Our target was a nuclear transport factor 2 family protein from Alcaligenaceae: MNQQKMIDEIIALDDRRIQALLDSDAQALRSLVHPDLIYTHSSSRQDTFNSYIDGVASGRMKYRSITRSAVRVRPVPCGGVLEGVVDLDITMAGVDQTMRNRFMAFWFLENGAGRLLSWASTRWNPSV

We began with this 67-residue helical minibinder: SSEEEEQAALADVLEEVLSMAEKASEGEKQKVLELIKEYEKKMAGFSAKTRAQLKKGFDEIIKQLNQ

Co-folded model of the target and the binder:
Amino acid sequence: MNQQKMIDEIIALDDRRIQALLDSDAQALRSLVHPDLIYTHSSSRQDTFNSYIDGVASGRMKYRSITRSAVRVRPVPCGGVLEGVVDLDITMAGVDQTMRNRFMAFWFLENGAGRLLSWASTRWNPSV
Amino acid sequence: SSEEEEQAALADVLEEVLSMAEKASEGEKQKVLELIKEYEKKMAGFSAKTRAQLKKGFDEIIKQLNQ
Repeated sequence: MNQQKMIDEIIALDDRRIQALLDSDAQALRSLVHPDLIYTHSSSRQDTFNSYIDGVASGRMKYRSITRSAVRVRPVPCGGVLEGVVDLDITMAGVDQTMRNRFMAFWFLENGAGRLLSWASTRWNPSV
Repeated sequence: SSEEEEQAALADVLEEVLSMAEKASEGEKQKVLELIKEYEKKMAGFSAKTRAQLKKGFDEIIKQLNQ
């Protein structure tokens, strides 16, 4: 797979993850996540495979809008690093919130499938 | 800004407490309620808007604990 095709595939995988979050579709999300996932939220709280999926399934995290910008993919032989800025509209415990974060993620590509292996976000700081 | 800092703190606190409440065993529910009271005290100096949002979120979490 050439690098541009890999870049396009990783972006498409993350588009599917975003759609699964917006749809609260835990089954679709499960198909896109590596069993060894560590997902670090901008609060520094970490989810693993089960807790990340359960947050969507239980309604703990309700995503109303997810918009990426400044997206870059850096391919490697086994997948690629996806990074950029994300704007989030989220509801937690009935309270609507908005966030803007920098993020970095690793998508693992194997045997014709792609799975999110790692995610980390930090809050956007306009001073830097 | 001060509002951005308050909203970030609100988001972090609600996420932490909600996650703890969802995982709490029966014996841990009192600990979650005490943490809620502690955060209400710590954030008492925030704007009226942020305090109202905090109260709304905490009331919902307490409701879920009692289910």

Let's look first at the site. The target offered a polar region with S43 and two arginines, R45 and R123, a largely nonpolar stretch from M92 to V95, and an edge carrying S51, D54, S58 and R60. The binder met these with helices 1 and 3. Every structure and outcome here came from a structural model, so each is a plausible prediction that no measurement has verified.

## Step 1: E60W

The first swap was E60W in binder helix 3, where the glutamate had rested against target A93. The model said this weakened the interface, so the starting design remained the running best. The tryptophan touched target R60 and A93, but binder E22 lost its hydrogen bond to target S58, and binder I61 left target A93. The ring probably cost its neighbours more than it added.

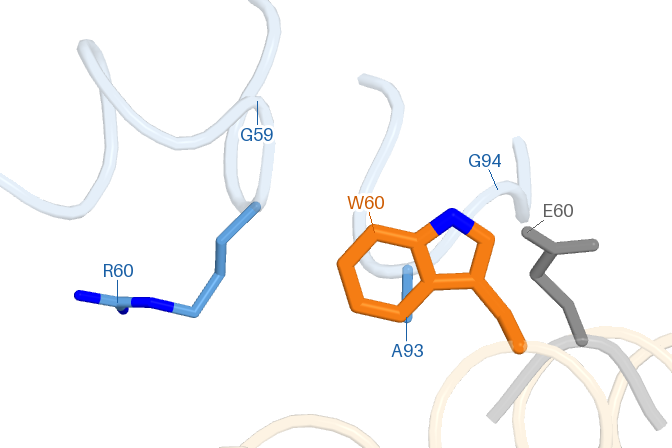
E60W beside target G59, R60, A93 and G94, with the old side chain gray, the new one orange and target residues blue. Throughout, dashed lines are the polar contacts of just the one model drawn; the description keeps to bonds found in a majority of the models.

## Step 2: L18R, E22K, K56I, I61M

Binder L18 had touched target R60, M92 and A93, and E22 had bonded to target S58 and R60. Binder K56 had met target G94 and V95, and I61 target A93. With L18R, E22K, K56I and I61M logged, predicted affinity worsened greatly. The binder shifted pose, and none of the four kept a steady contact. New positive charges near target R60 may have been repelled.

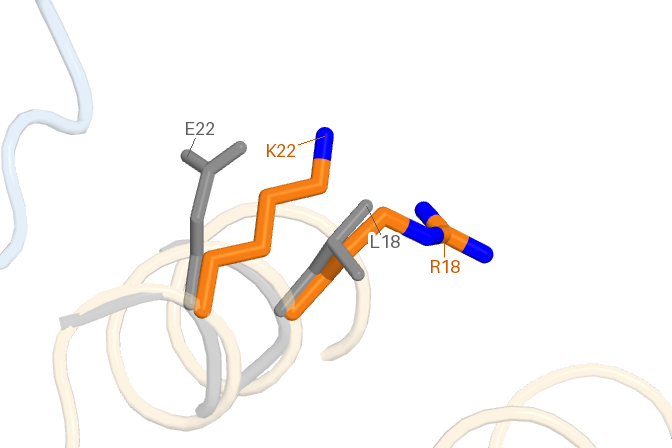
L18R and E22K, with the old binder laid onto the new pose and no target residue near enough to draw.

## Step 3: L14G

L14G removed a helix 1 side chain that had leaned on target V95. With this swap, the complex was predicted to form far less readily. The model could not place the binder confidently. Glycine likely sacrificed both a hydrophobic contact and helix stability.

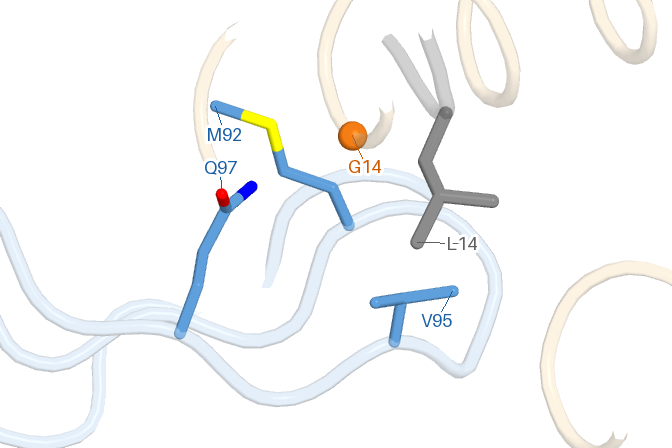
L14G near target M92, V95 and Q97.

## Step 4: A11G

A11G trimmed a helix 1 alanine that only grazed target M92, Q97, M99 and R123. Predicted affinity stayed about the same, and the swap was not kept. The glycine backbone hydrogen-bonded to target Q97, while binder L10 reached target Q97 and binder S19 reached target R45. Those gains perhaps offset a more flexible helix.

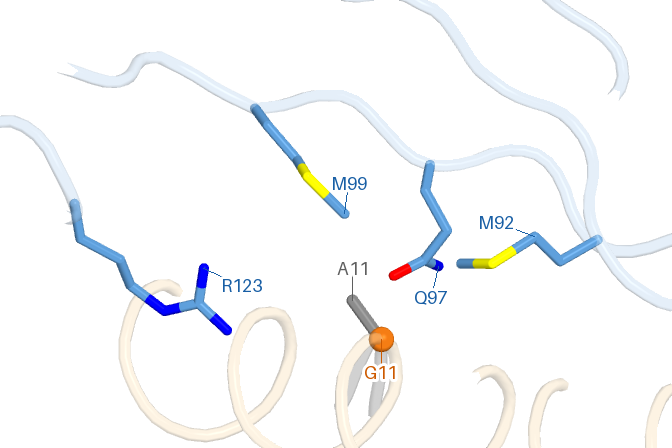
A11G facing target M92, Q97, M99 and R123.

## Step 5: E15D

E15D shortened a helix 1 acid that touched target H41 and M92, hydrogen-bonded to S43 and formed a salt bridge with R45. It was worth a look, because it improved predicted binding and became the running best. Aspartate kept all those partners except H41, and binder S19 settled against target R45. The shorter side chain may have let the helix sit closer.

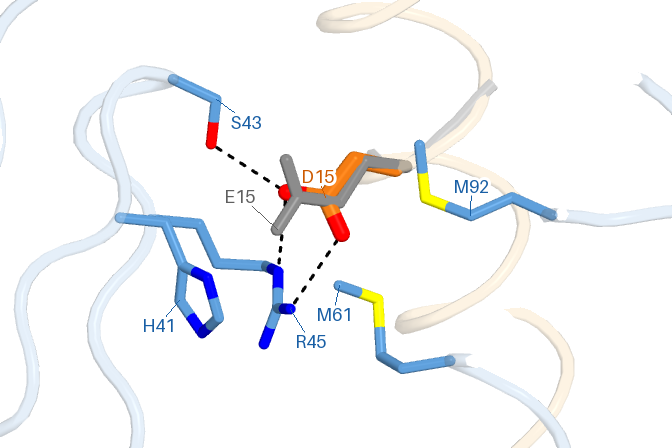
E15D among target H41, S43, R45, M61 and M92.

## Step 6: A8T, E22D, G57K, E60D

Binder A8 had touched target R123, and E22 target S58 and R60. In helix 3, G57 had skimmed target A93 and V95, and E60 had met A93. The model said A8T, E22D, G57K and E60D together weakened the interface severely. No reliable pose emerged. Lysine may have crowded the target loop, though no swap was tested separately.

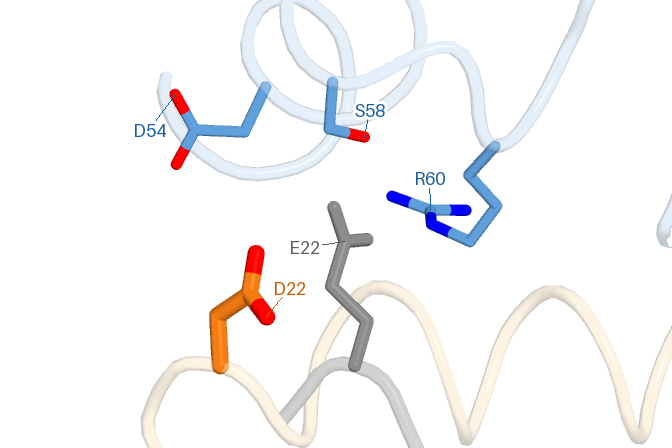
E22D near target D54, S58 and R60, with the variant laid onto the earlier pose.

## Step 7: L14G, K23L, E60L

Binder L14 and E60 had contacted target V95 and A93 respectively, while K23 had no regular partner. We logged L14G, K23L and E60L, and computed affinity worsened sharply. The binder's placement became uncertain. Since L14G alone had done the same to the starting design, it was the likeliest cause.

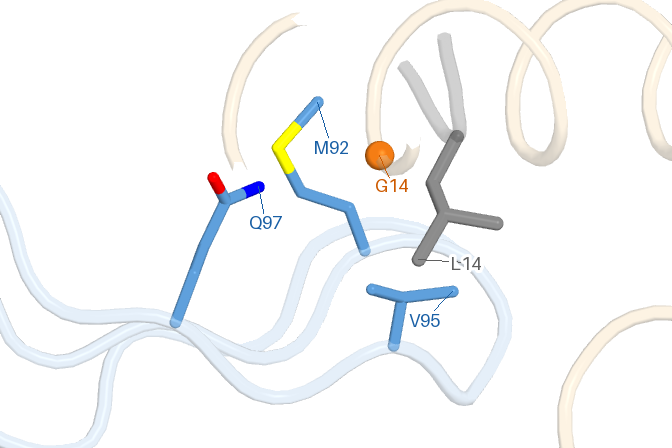
L14G beside target M92, V95 and Q97.

## Step 8: A8E, L14W, D15E

In helix 1, A8 had faced target R123, L14 target V95, and D15 target S43, R45 and M92. If the binder took on A8E, L14W and D15E, its complex was expected to form much less readily. The model found no convincing arrangement. Glutamate at position 15 had been tolerated at the start, so extra bulk at 8 or 14 seemed more suspect.

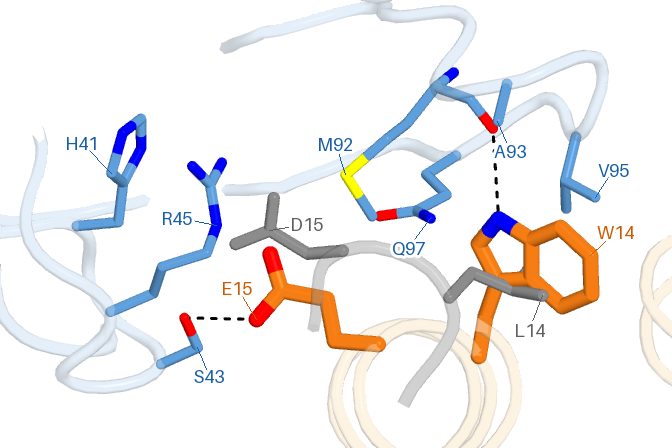
D15E and L14W with target H41, S43, R45, M92, A93, V95 and Q97.

## Step 9: S19F, E22N, E60V

Binder S19 had lain against target R45, E22 had bonded to target S58 and R60, and E60 had touched target A93. Predicted affinity for the S19F, E22N and E60V variant went up, making it the running best.

Phenylalanine spread across target R45, S51 and R60, valine kept target A93, and binder A11 gained target Q97. Asparagine still touched target R60 but lost the polar bonds. An aromatic ring can lie well against arginines, which plausibly outweighed that loss, although the three swaps shared the result.

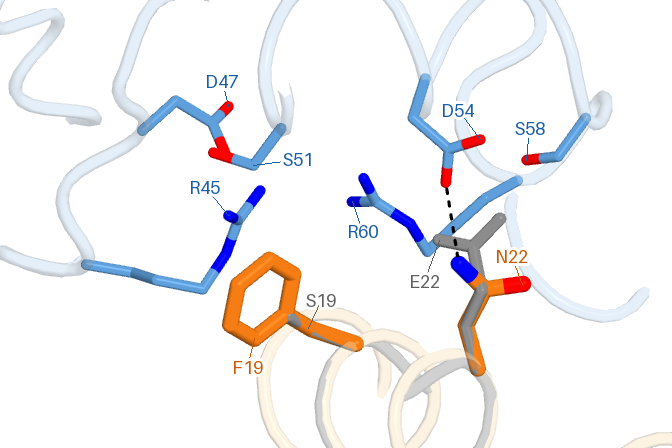
S19F and E22N near target R45, D47, S51, D54, S58 and R60.

## Step 10: L10E, D15F, K56D

Binder L10 had brushed target V95 and Q97, D15 had bonded to target S43 and R45, and K56 had hydrogen-bonded to the backbone of target G94. The combination of L10E, D15F and K56D deserved a look, because it badly impaired modelled binding. There was no trustworthy pose to inspect, but losing the acid that paired with target R45 probably contributed.

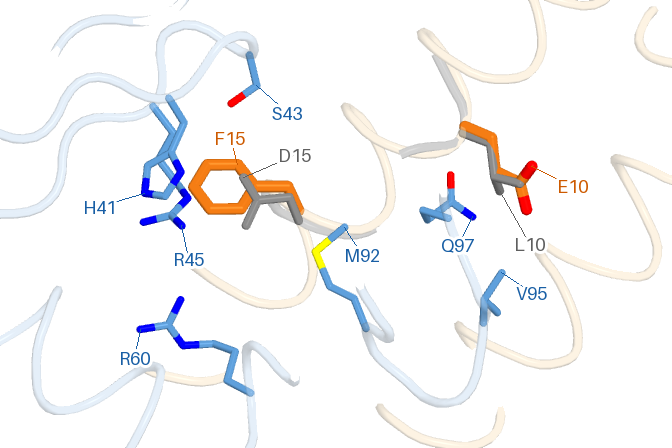
D15F and L10E near target S43, R45, V95 and Q97, with the variant laid onto the earlier pose.

## Step 11: S1P, L18A, N22E, V60W

At the binder's tip, S1 had made no lasting contact. Binder L18 had touched target R60, M92 and A93, N22 target R60, and V60 target A93. The model said S1P, L18A, N22E and V60W strengthened the interface, and all four entered the running best.

Proline stayed clear, and alanine kept only target R60. Glutamate restored the bonds to target S58 and R60, despite the nearby negative charge of target D54, while tryptophan covered target G59, R60, A93 and G94. Binder K23 gained target S51 and a salt bridge to D54, though binder A11 and K56 lost their links to target Q97 and G94 respectively. Remember that tryptophan here had fared worse in step 1. Perhaps the smaller residue at 18 now made room for it.

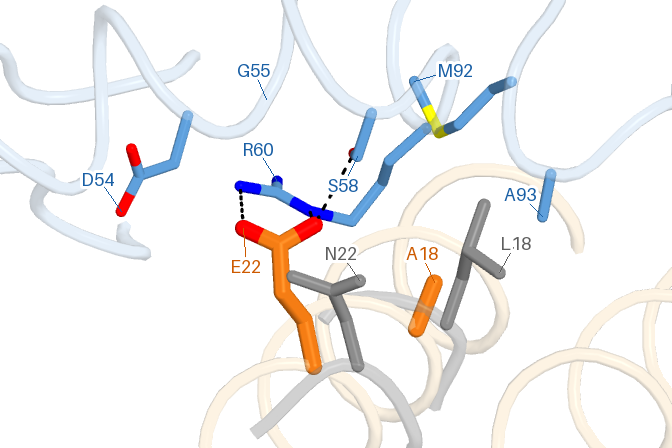
N22E and L18A beside target D54, G55, S58, R60, M92 and A93.

## Step 12: D15L

D15L replaced the binder acid bonded to target S43 and R45 with a nonpolar residue of similar shape. The predicted affinity we logged was far worse. Leucine touched target H41, M61 and M92, but both polar bonds vanished, and binder E22 no longer rested on target R60. Hydrophobic contact apparently could not replace that polar pairing.

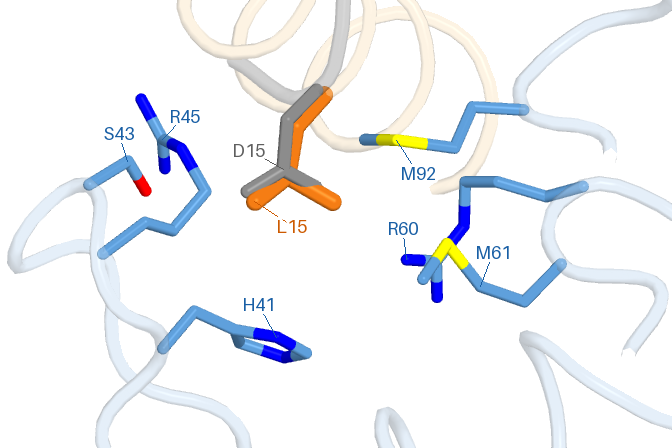
D15L among target H41, S43, R45, R60, M61 and M92.

## Step 13: D12N, E38A, K42E, Q64K

Binder D12 had touched target S43 and formed a salt bridge with R123. E38 and K42 in helix 2, and Q64 in helix 3, had no steady target partners. With D12N, E38A, K42E and Q64K, the complex was predicted to form about as readily, and the running best stood.

Asparagine kept target S43 and hydrogen-bonded to R123, suggesting that a neutral polar group could serve. Helix 2's swaps stayed out of contact, binder K64 grazed target S58, and binder K23 lost target S51 and D54.

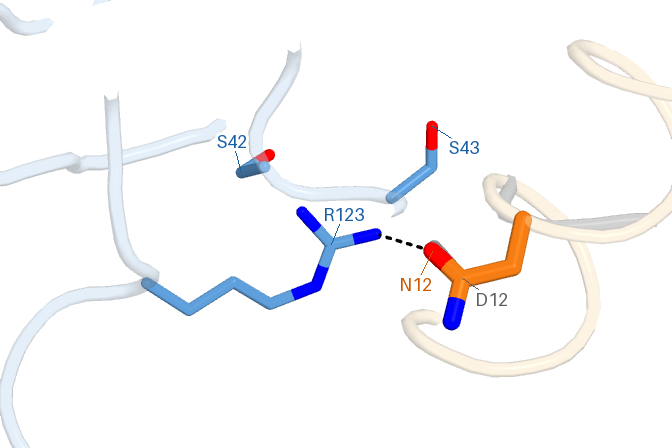
D12N beside target S42, S43 and R123.

## Step 14: A8W, D12E, L14Y, W60L

Binder A8 and D12 had held target R123, L14 had met target V95, and W60 had spanned two target loops. Predicted affinity for the A8W, D12E, L14Y and W60L variant went down steeply.

The new tryptophan reached target M99, R100 and R123, and tyrosine added target M92 and a hydrogen bond to the A93 backbone. Yet the polar bonds to target R123 disappeared, and leucine scarcely reached target A93 and G94. Those losses may have outweighed the added contacts.

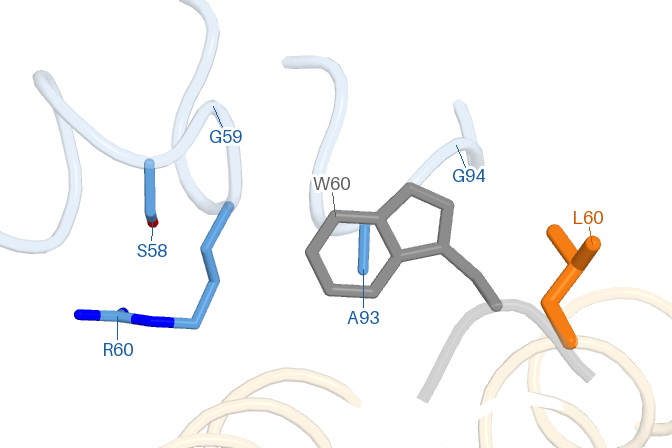
W60L near target S58, G59, R60, A93 and G94.

## Step 15: A11K, K56L, I61Q

Binder A11 had lightly touched target M92, Q97, M99 and R123, while K56 lay on target V95 and I61 on target A93. A11K, K56L and I61Q merited attention, because together they greatly impaired predicted binding. Lysine hydrogen-bonded to target S42 but brought positive charge close to R123. Leucine kept target V95, while glutamine lost target A93. Repulsion and lost hydrophobic contact were both plausible causes.

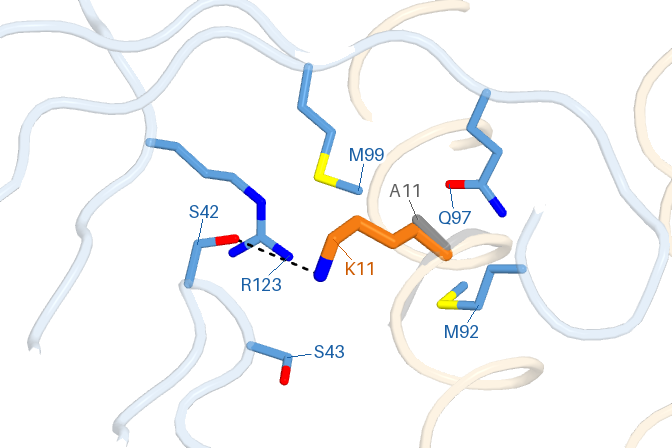
A11K among target S42, S43, M92, Q97, M99 and R123.

## Step 16: L14E

L14E put an acid where the binder's leucine had met target V95. The model said this weakened the interface drastically. It offered no dependable pose, probably because burying a charge against a nonpolar patch is costly.

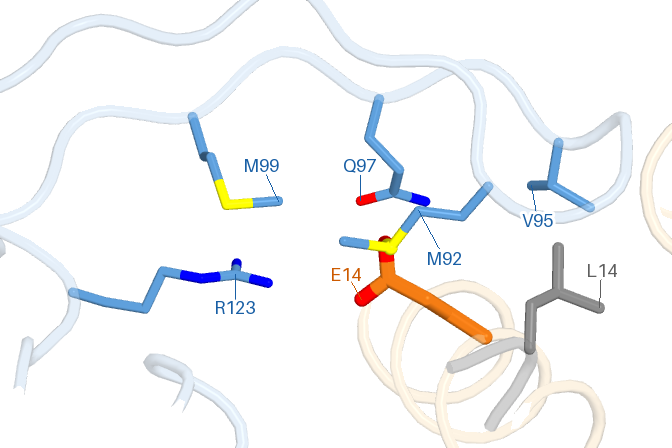
L14E near target M92, V95, Q97, M99 and R123.

## What the predictions favored

The overall best came from step 11, with far better predicted binding than the start: PSEEEEQAALADVLDEVAFMAEKASEGEKQKVLELIKEYEKKMAGFSAKTRAQLKKGFDWIIKQLNQ

It carried S1P, E15D, L18A, S19F and E60W, with position 22 back at its original glutamate.

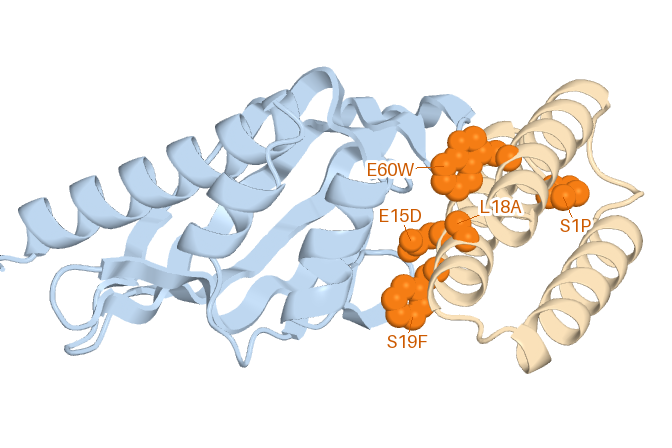
The final complex, with the target pale blue, the binder pale orange and side chains that differ from the start as orange spheres.

So what did this target want? The predictions most clearly favored leucine at binder position 14, against target V95, and a short acid at 15, paired with target S43 and R45. They also favored small residues at binder 8 and 11, with aspartate or asparagine at 12 for target R123. In combination, they favored phenylalanine at 19, glutamate at 22 and tryptophan at 60 around target R60, alongside alanine at 18.

They argued against glycine or an acid at binder 14, and against a nonpolar residue at 15. Less certainly, since those swaps came in groups, they disfavored bulk at binder 8 and positive charges facing the target's arginines.